# Side-chain swaps in a minibinder against an aminoglycoside nucleotidyltransferase

The target is an aminoglycoside nucleotidyltransferase from Actinomycetes, a member of an enzyme family that inactivates aminoglycoside antibiotics.

Target sequence: MHTHMSELEVMTILDRLEGAGVTPWIDGGWGVDALLGRQTRAHGDLDIVIEQHQETAARVVLAQEGFAEVPMWFSTAVHTVWHHDDGRALDLHVVVLDEEGGGVYGDEGVYPAEGFEGRGTIGGRKVRCISAPVQIEFHRGYEERPQDRHDVLLLCQAFDLDIPNEYRN

The site spans loops, strands and helices, and mixes aromatic side chains with charged ones, many of them acidic. The binder is a miniprotein of 86 residues.

Starting binder: VSEEEKEEKELRLLFFFFLRYLRKEGKERYREKGGGSSFSSSSSSNSSADDLVDSINNPDFNLSGMTNEQLFEVFLVYKERRVARQ

Backbone model:
């Protein structure tokens, strides 16, 4: 099944979430394009990060909008995948902010606090997103895909950040 | 903060990113198979899993159902092999 999340579809679900008191950070590929202020490539899904205390409200919104949870082999209590029958797809990530502002992500790790300082736009709408330095760090430590290189190089150029050594080839 | 604690935090952060990478691969395989497949019956660990298996030299290795501690050990082998290739 080919999944998608277009710019308008992203703006629509973000409006519904905000209307229910849920304030997400945009992560993943849409988070990169939000930081850049324009859509630079097609995206197969939307990744959002929310605080645990907003999770119930977020799940209600997703269900009301016709999304259903799809179990994946990698699904956890803090990472669930949601699909709509029309091909829309969304990953929900849940964190608990610690005293230093880091986002405790189940037993897997902690989002750095500076990651939640990211701000950008999608379709002219102001959004919170994972910051450019943290996004770049999220692309390190594993074998890159073409879209990873695309995203990293654009972020480094736009934010005047050093290109990680493994991406310079 | 001790040097060991700082190094452990950095390693755990890289592991966290590695898990996100594996999940991106799992989603890509789900999309390529047309969706709707049973998670338990379709434990896909092909191209991305082949890279990880190559890192630990075990083609029968199945990532589905592994604990985070088991995945951390796979990550350590993957990281060591990736550094050696540089």
């Amino acid at each position: 099944m080919h999944t998608h999340m277009s710019e308008l579809e992203v703006m629509t679900i973000l409006d519904r979430l905000e209307g229910a008191g849920v304030t997400p950070w945009i992560d993943g590929g849409w988070g990169v394009d939000a930081l850049l202020g324009r859509q630079t490539r097609a995206h197969g899904d939307l990744d959002i990060v929310i605080e645990q205390h907003q999770e119930t409200a977020a799940r209600v919104v997703l269900a009301q909008e016709g999304f259903a949870e799809v179990p994946m082999w990698f699904s956890t209590a803090v990472h669930t995948v949601w699909h709509h029958d029309d091909g829309r797809a969304l990953d929900l990530h849940v964190v608990v902010l610690d005293e230093e502002g880091g986002g405790v992500y189940g037993d897997e790790g902690v989002y750095p606090a500076e990651g939640f300082e990211g701000r950008g736009t999608i379709g002219g709408r102001k959004v919170r997103c994972i910051s450019a330095p943290v996004q770049i760090e999220f692309h390190r430590g594993y074998e890159e895909r073409p879209q990873d290189r695309h995203d990293v190089l654009l972020l480094c150029q736009a934010f005047d950040l050093d290109i990680p050594n493994e991406y310079r080839n | 903060v001790s040097e060991e604690e700082k190094e452990e935090k950095e390693l755990r952060l890289l592991f966290f990113f590695f898990l996100r990478y594996l999940r991106k691969e799992g989603k890509e395989r789900y999309r390529e198979k047309g969706g709707g497949s049973s998670f338990s019956s379709s434990s896909s660990s092909n191209s991305s899993a082949d890279d990880l298996v190559d890192s630990i030299n075990n083609p029968d290795f199945n990532l589905s159902g592994m604990t985070n501690e088991q995945l951390f050990e796979v990550f350590l082998v993957y990281k060591e092999r990736r550094v050696a290739r540089q």

All structures here are computed, so every effect on binding is a prediction rather than a measurement. Each mutant is compared with the reference, the best design so far. Initially this is the starting binder, which has no reliably modelled position on the target.

## G26S

The G26S mutant is predicted to keep about the affinity of the reference. In the binder's first helix, the new serine hydrogen-bonds to the target's Trp73 and lies against both that ring and Phe74. Although the starting binder offers no dependable contacts for comparison, these bring no clear gain, and Gly26 stays.

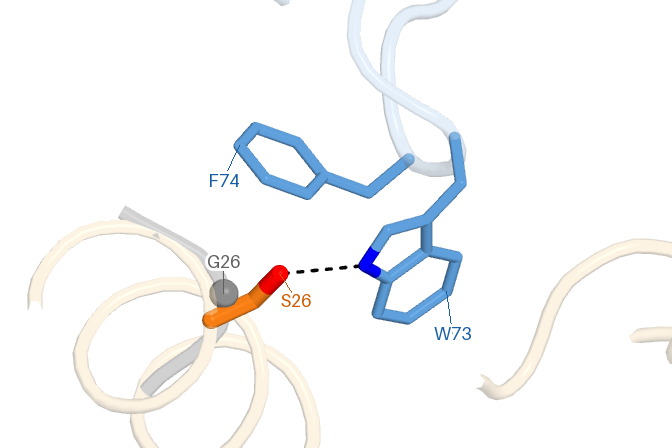
G26S beside the target's Trp73 and Phe74, with the old side chain gray, the new one orange and target residues blue. Dashes in these pictures mark polar contacts in a single prediction; the description keeps to bonds found in a majority of the models.

## R82M

Introducing R82M decreases the predicted affinity. The swap replaces a positive charge in the binder's third helix with a flexible, nonpolar chain. Neither version settles convincingly on the target, so contacts cannot explain the loss. Arg82 remains.

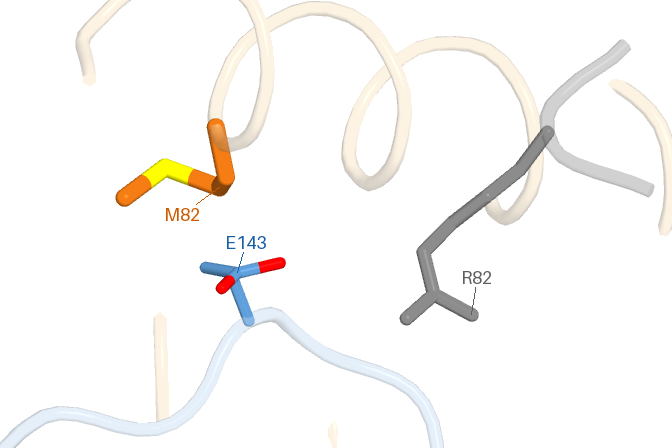
R82M near the target's Glu143, with the old binder laid onto the new pose.

## E25D

Under E25D, computed affinity holds roughly steady. This first-helix side chain keeps its negative charge and becomes one carbon shorter. The binding position is uncertain both before and after, and the swap is not adopted.

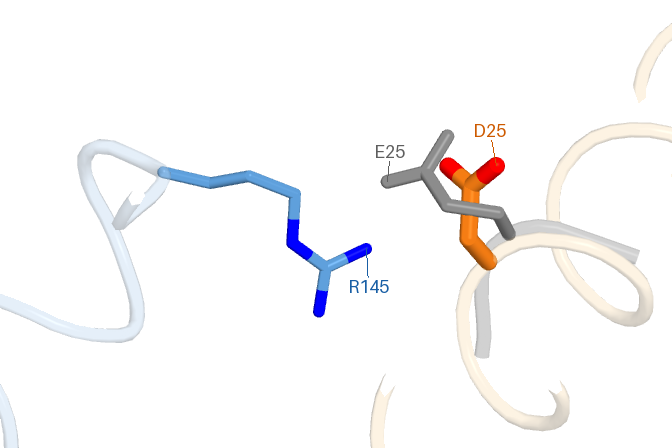
E25D near the target's Arg145.

## M66V

With M66V, the binder's predicted affinity rises. The design now takes up a defined position on the target, yet Val66, in a binder loop, makes no lasting contact with it. The benefit is presumably indirect: a short, branched side chain may restrict the loop and help position its neighbors. This mutant becomes the reference.

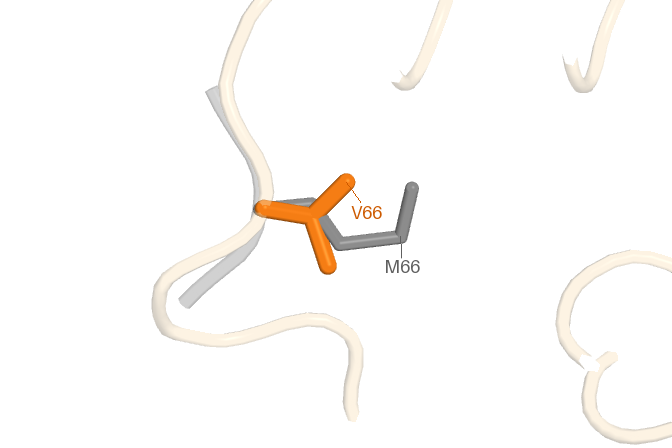
M66V, with no target residue close enough to be drawn.

## Y21I

As for Y21I, modelled binding suffers. The binder's Tyr21, in the first helix, rests against the target's Tyr142, whereas the isoleucine mutant has no dependable placement. Isoleucine is hydrophobic but lacks the reach and flat face that probably suit this aromatic partner. Tyr21 is kept.

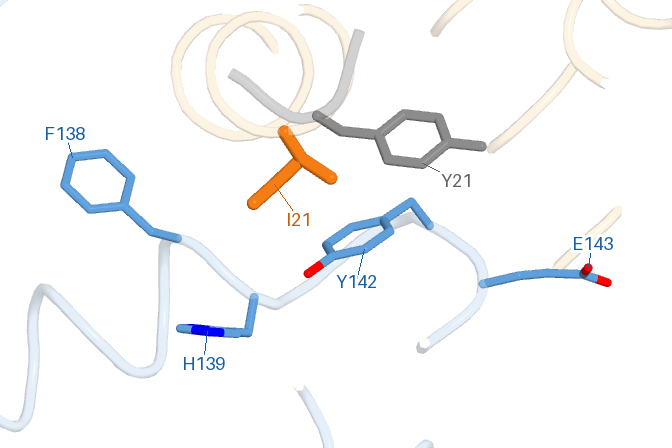
Y21I among the target's Phe138, His139, Tyr142 and Glu143.

## Y78R

The Y78R mutant is expected to lose affinity. From the binder's third helix, Tyr78 leans on the target's Tyr142 and hydrogen-bonds to the backbone of Glu143. With arginine, the binding position becomes uncertain. Arginine can donate hydrogen bonds, but its flexible chain may not reproduce the tyrosine's geometry. The swap is set aside.

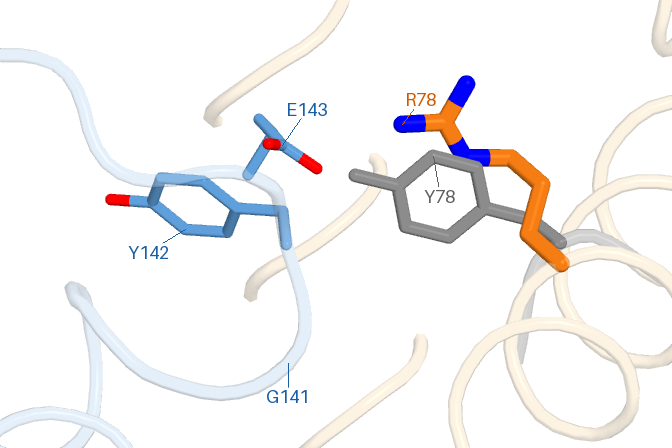
Y78R near the target's Gly141, Tyr142 and Glu143, with the mutant laid onto the earlier design's pose.

## Y78M

Introducing Y78M lowers the computed affinity and leaves the binder without a reliable placement. Methionine offers nonpolar surface to the target's Tyr142, but no hydroxyl for the Glu143 backbone. Since charged and nonpolar replacements both fall short, the position likely benefits from a rigid ring and a polar tip together. Tyr78 stays.

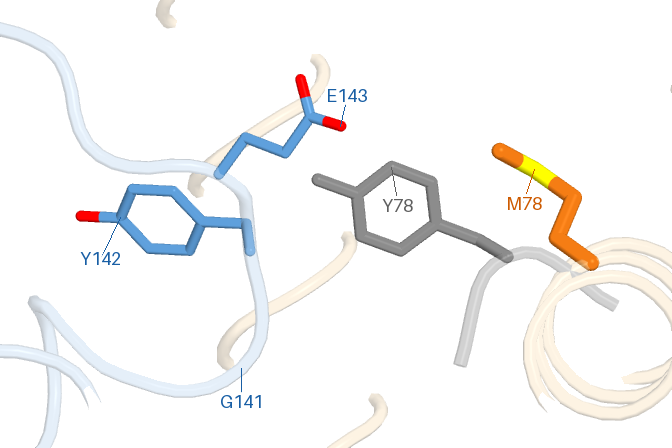
Y78M beside the target's Gly141, Tyr142 and Glu143.

## R23N

Under R23N, predicted affinity goes down. Arg23, in the binder's first helix, lies along the target's Phe74 and His79 and forms a salt bridge with Glu108. Asparagine is neutral and much shorter, so it probably serves neither role, and the mutant has no well-defined position. Arg23 is retained.

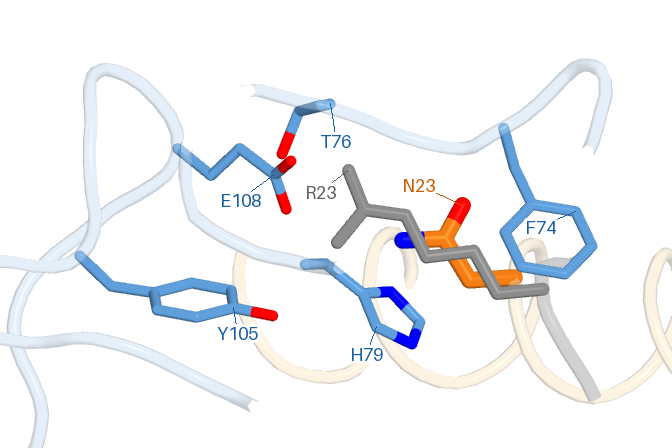
R23N among the target's Phe74, His79, Tyr105 and Glu108.

## R20E

When the binder carries R20E, its modelled affinity falls. Arg20, in the first helix, forms a salt bridge with the target's Asp27, hydrogen-bonds to Tyr111 and presses against Phe138. Glutamate would bring a negative charge toward Asp27, a plausible reason why no convincing complex emerges. The reference stands.

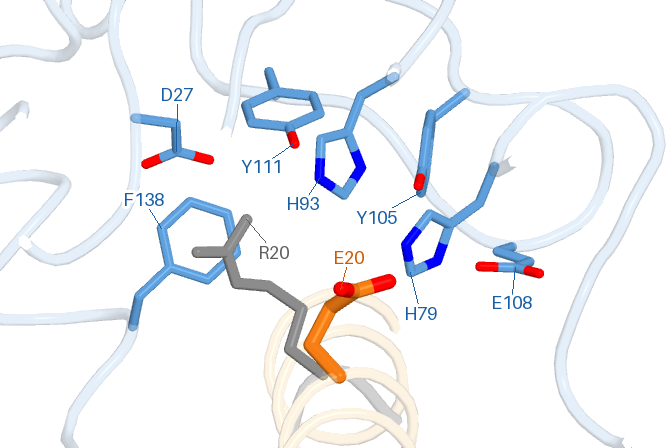
R20E with the target's Asp27, Glu108, Tyr111 and Phe138.

## L63I

In the case of L63I, predicted binding weakens. The binder's loop residue Leu63 sits against the target's Trp73, while the isoleucine mutant cannot be placed with confidence. The two side chains are isomers, so shape is the likely cause: branching nearer the backbone may disturb the loop or its fit to the ring. Leu63 remains.

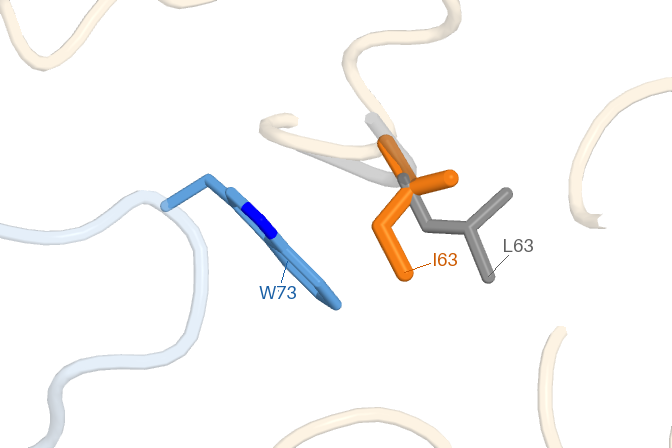
L63I beside the target's Trp73.

## R20G

The R20G mutant is predicted to lose affinity, and its placement is unreliable. Glycine removes the side chain that engages the target's Asp27, Tyr111 and Phe138, and may also loosen the helix. Because it adds no negative charge, losing arginine's contacts offers a common explanation for both results at this position. Arg20 stays.

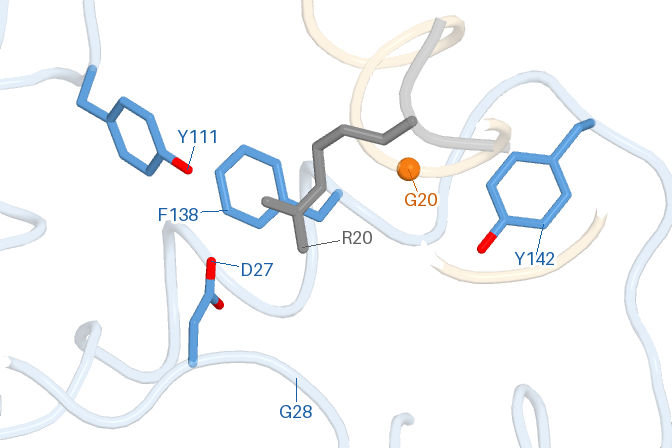
R20G near the target's Asp27, Tyr111, Phe138 and Tyr142.

## L13V

Introducing L13V reduces the expected affinity and makes the binding position uncertain. Leu13, in the binder's first helix, only grazes the target's Val110 and Pro112, so its contacts explain little. Valine's shorter reach or weaker preference for helices may matter. The swap is dropped.

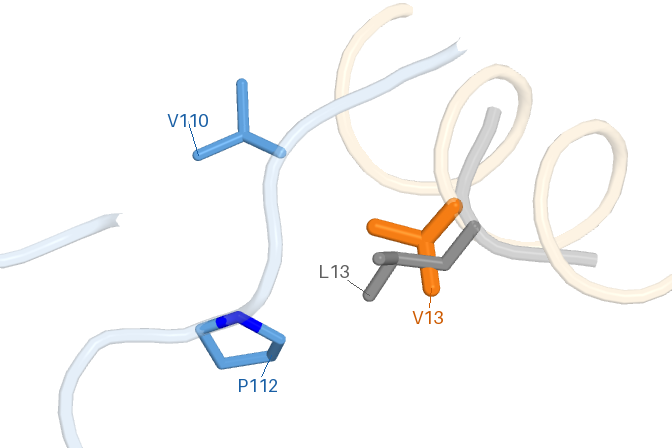
L13V near the target's Val110 and Pro112.

## R82Y

Under R82Y, computed affinity goes up. In the reference, the binder's Arg82 contacts the target's Tyr142; tyrosine keeps that contact and extends it to Gly141 and Glu143. A broad, rigid ring seems to cover this loop better than a flexible chain, consistent with the loss for methionine, though that swap was made in the starting binder. R82Y joins M66V in the reference.

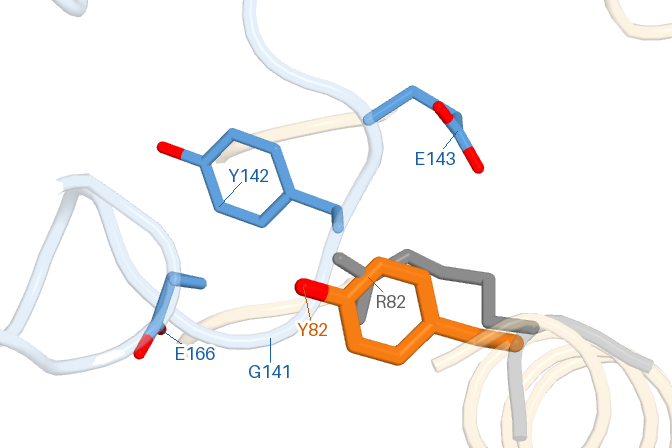
R82Y beside the target's Gly141, Tyr142, Glu143 and Glu166.

## F17V

With F17V, predicted affinity rises sharply. The binder's Phe17, in the first helix, lies against the target's Glu137 and Phe138. Valine keeps Phe138 and exchanges Glu137 for Tyr142, while the binder's Tyr82 loses touch with Glu143. The smaller side chain may let the helix seat better against the target's rings, so fit appears to matter more than bulk. F17V is carried into the new reference.

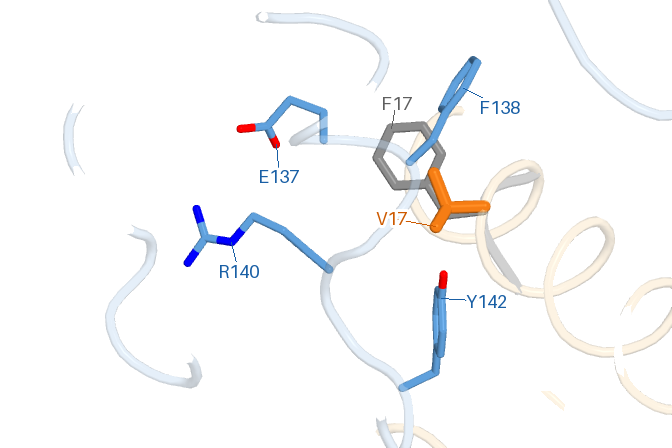
F17V among the target's Glu137, Phe138, Arg140 and Tyr142.

## L22I

As for L22I, modelled binding is essentially unaffected. Either side chain at this first-helix position merely brushes the target's Trp73. The mutant gains a salt bridge between the binder's Glu28 and the target's Arg145, but with no clear overall benefit. Leu22 stays.

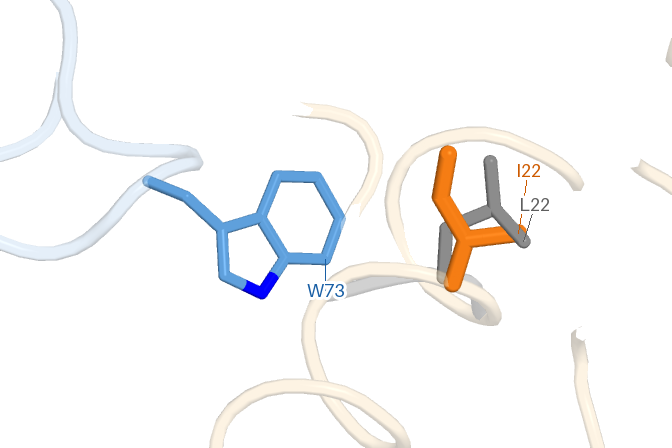
L22I near the target's Trp73.

## S64P

The S64P mutant is expected to lose a great deal of affinity. Serine and proline alike make only glancing contact with the target's Trp73, so direct contacts do not account for the drop. Proline restricts the backbone and removes its amide hydrogen, which may distort the binder loop that carries Leu63. Ser64 is kept.

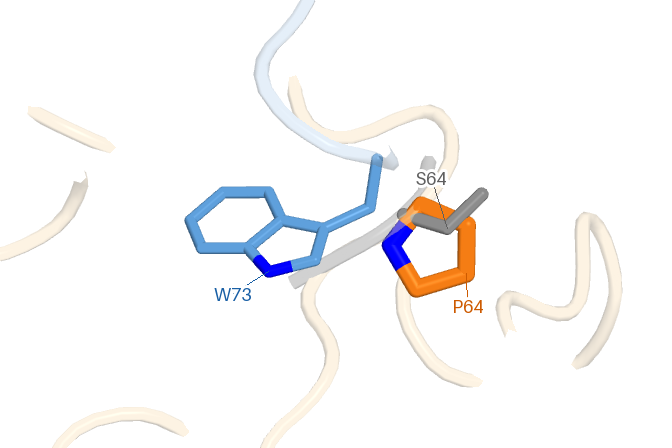
S64P near the target's Trp73.

## G26L

Introducing G26L decreases the predicted affinity. Where the binder's Gly26 scarcely reaches the target's Trp73 and Phe74, leucine packs against both. Elsewhere, however, the binder's Lys24 loses its hydrogen bond to Tyr142, its Lys27 loses a salt bridge to Asp47, and its Tyr30 leaves His83. The added bulk probably displaces the helix, whereas the smaller serine was tolerated in the starting binder. Gly26 remains.

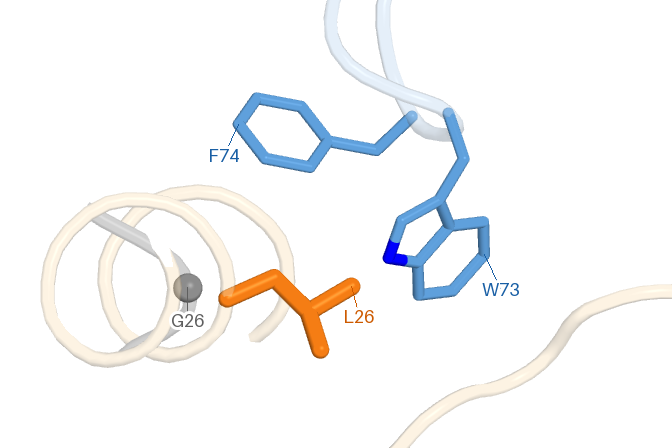
G26L beside the target's Trp73 and Phe74.

## R23K

Under R23K, computed affinity stays about level. Like the binder's Arg23, lysine lies along the target's Phe74 and His79 and pairs with Glu108. It gives up contact with Tyr105 and adds a hydrogen bond to His79. Taken with the asparagine result, this suggests that length and positive charge are what count. The reference keeps Arg23.

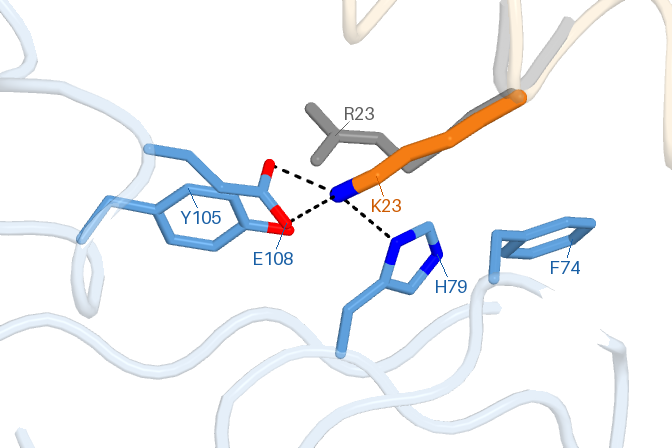
R23K among the target's Phe74, His79, Tyr105 and Glu108.

## The resulting design

The best design combines M66V, R82Y and F17V. It is predicted to bind far better than the starting binder, with a confidently modelled interface.

Final binder: VSEEEKEEKELRLLFFVFLRYLRKEGKERYREKGGGSSFSSSSSSNSSADDLVDSINNPDFNLSGVTNEQLFEVFLVYKERYVARQ

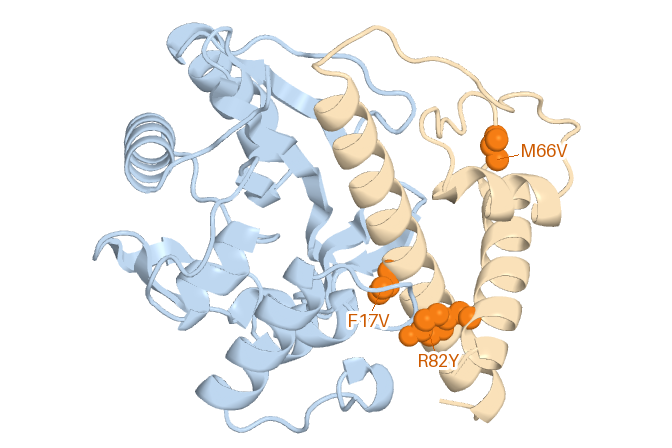
The whole final complex, with the target pale blue, the binder pale orange and side chains that differ from the start as orange spheres.

## What the target wants from a binder

The predictions favor a first helix that presents long, positive side chains to the target's acids. The binder needs arginine at position 20, facing Asp27, and arginine or lysine at 23, facing Glu108. Though never swapped, its Lys24 pairs with the target's Asp148, and its Lys27 with Asp45, Asp47 and Asp91. The binder's Phe16, also untested, adds broad packing around the target's Val110, Tyr111 and Phe138.

Around the target's Tyr142, the models prefer tyrosines at binder positions 21, 78 and 82, with a compact valine at 17. Near the target's Trp73, they favor leucine at binder position 63 and glycine or perhaps serine at 26. Leu13 and Val66 are also preferred in the binder, despite little or no target contact.

The predictions argue against removing the positive charge at 20 or 23, replacing those tyrosines with nonaromatic chains, adding bulk at 17 or 26, and placing proline at 64. An added contact appears useful only when the rest of the interface stays well seated.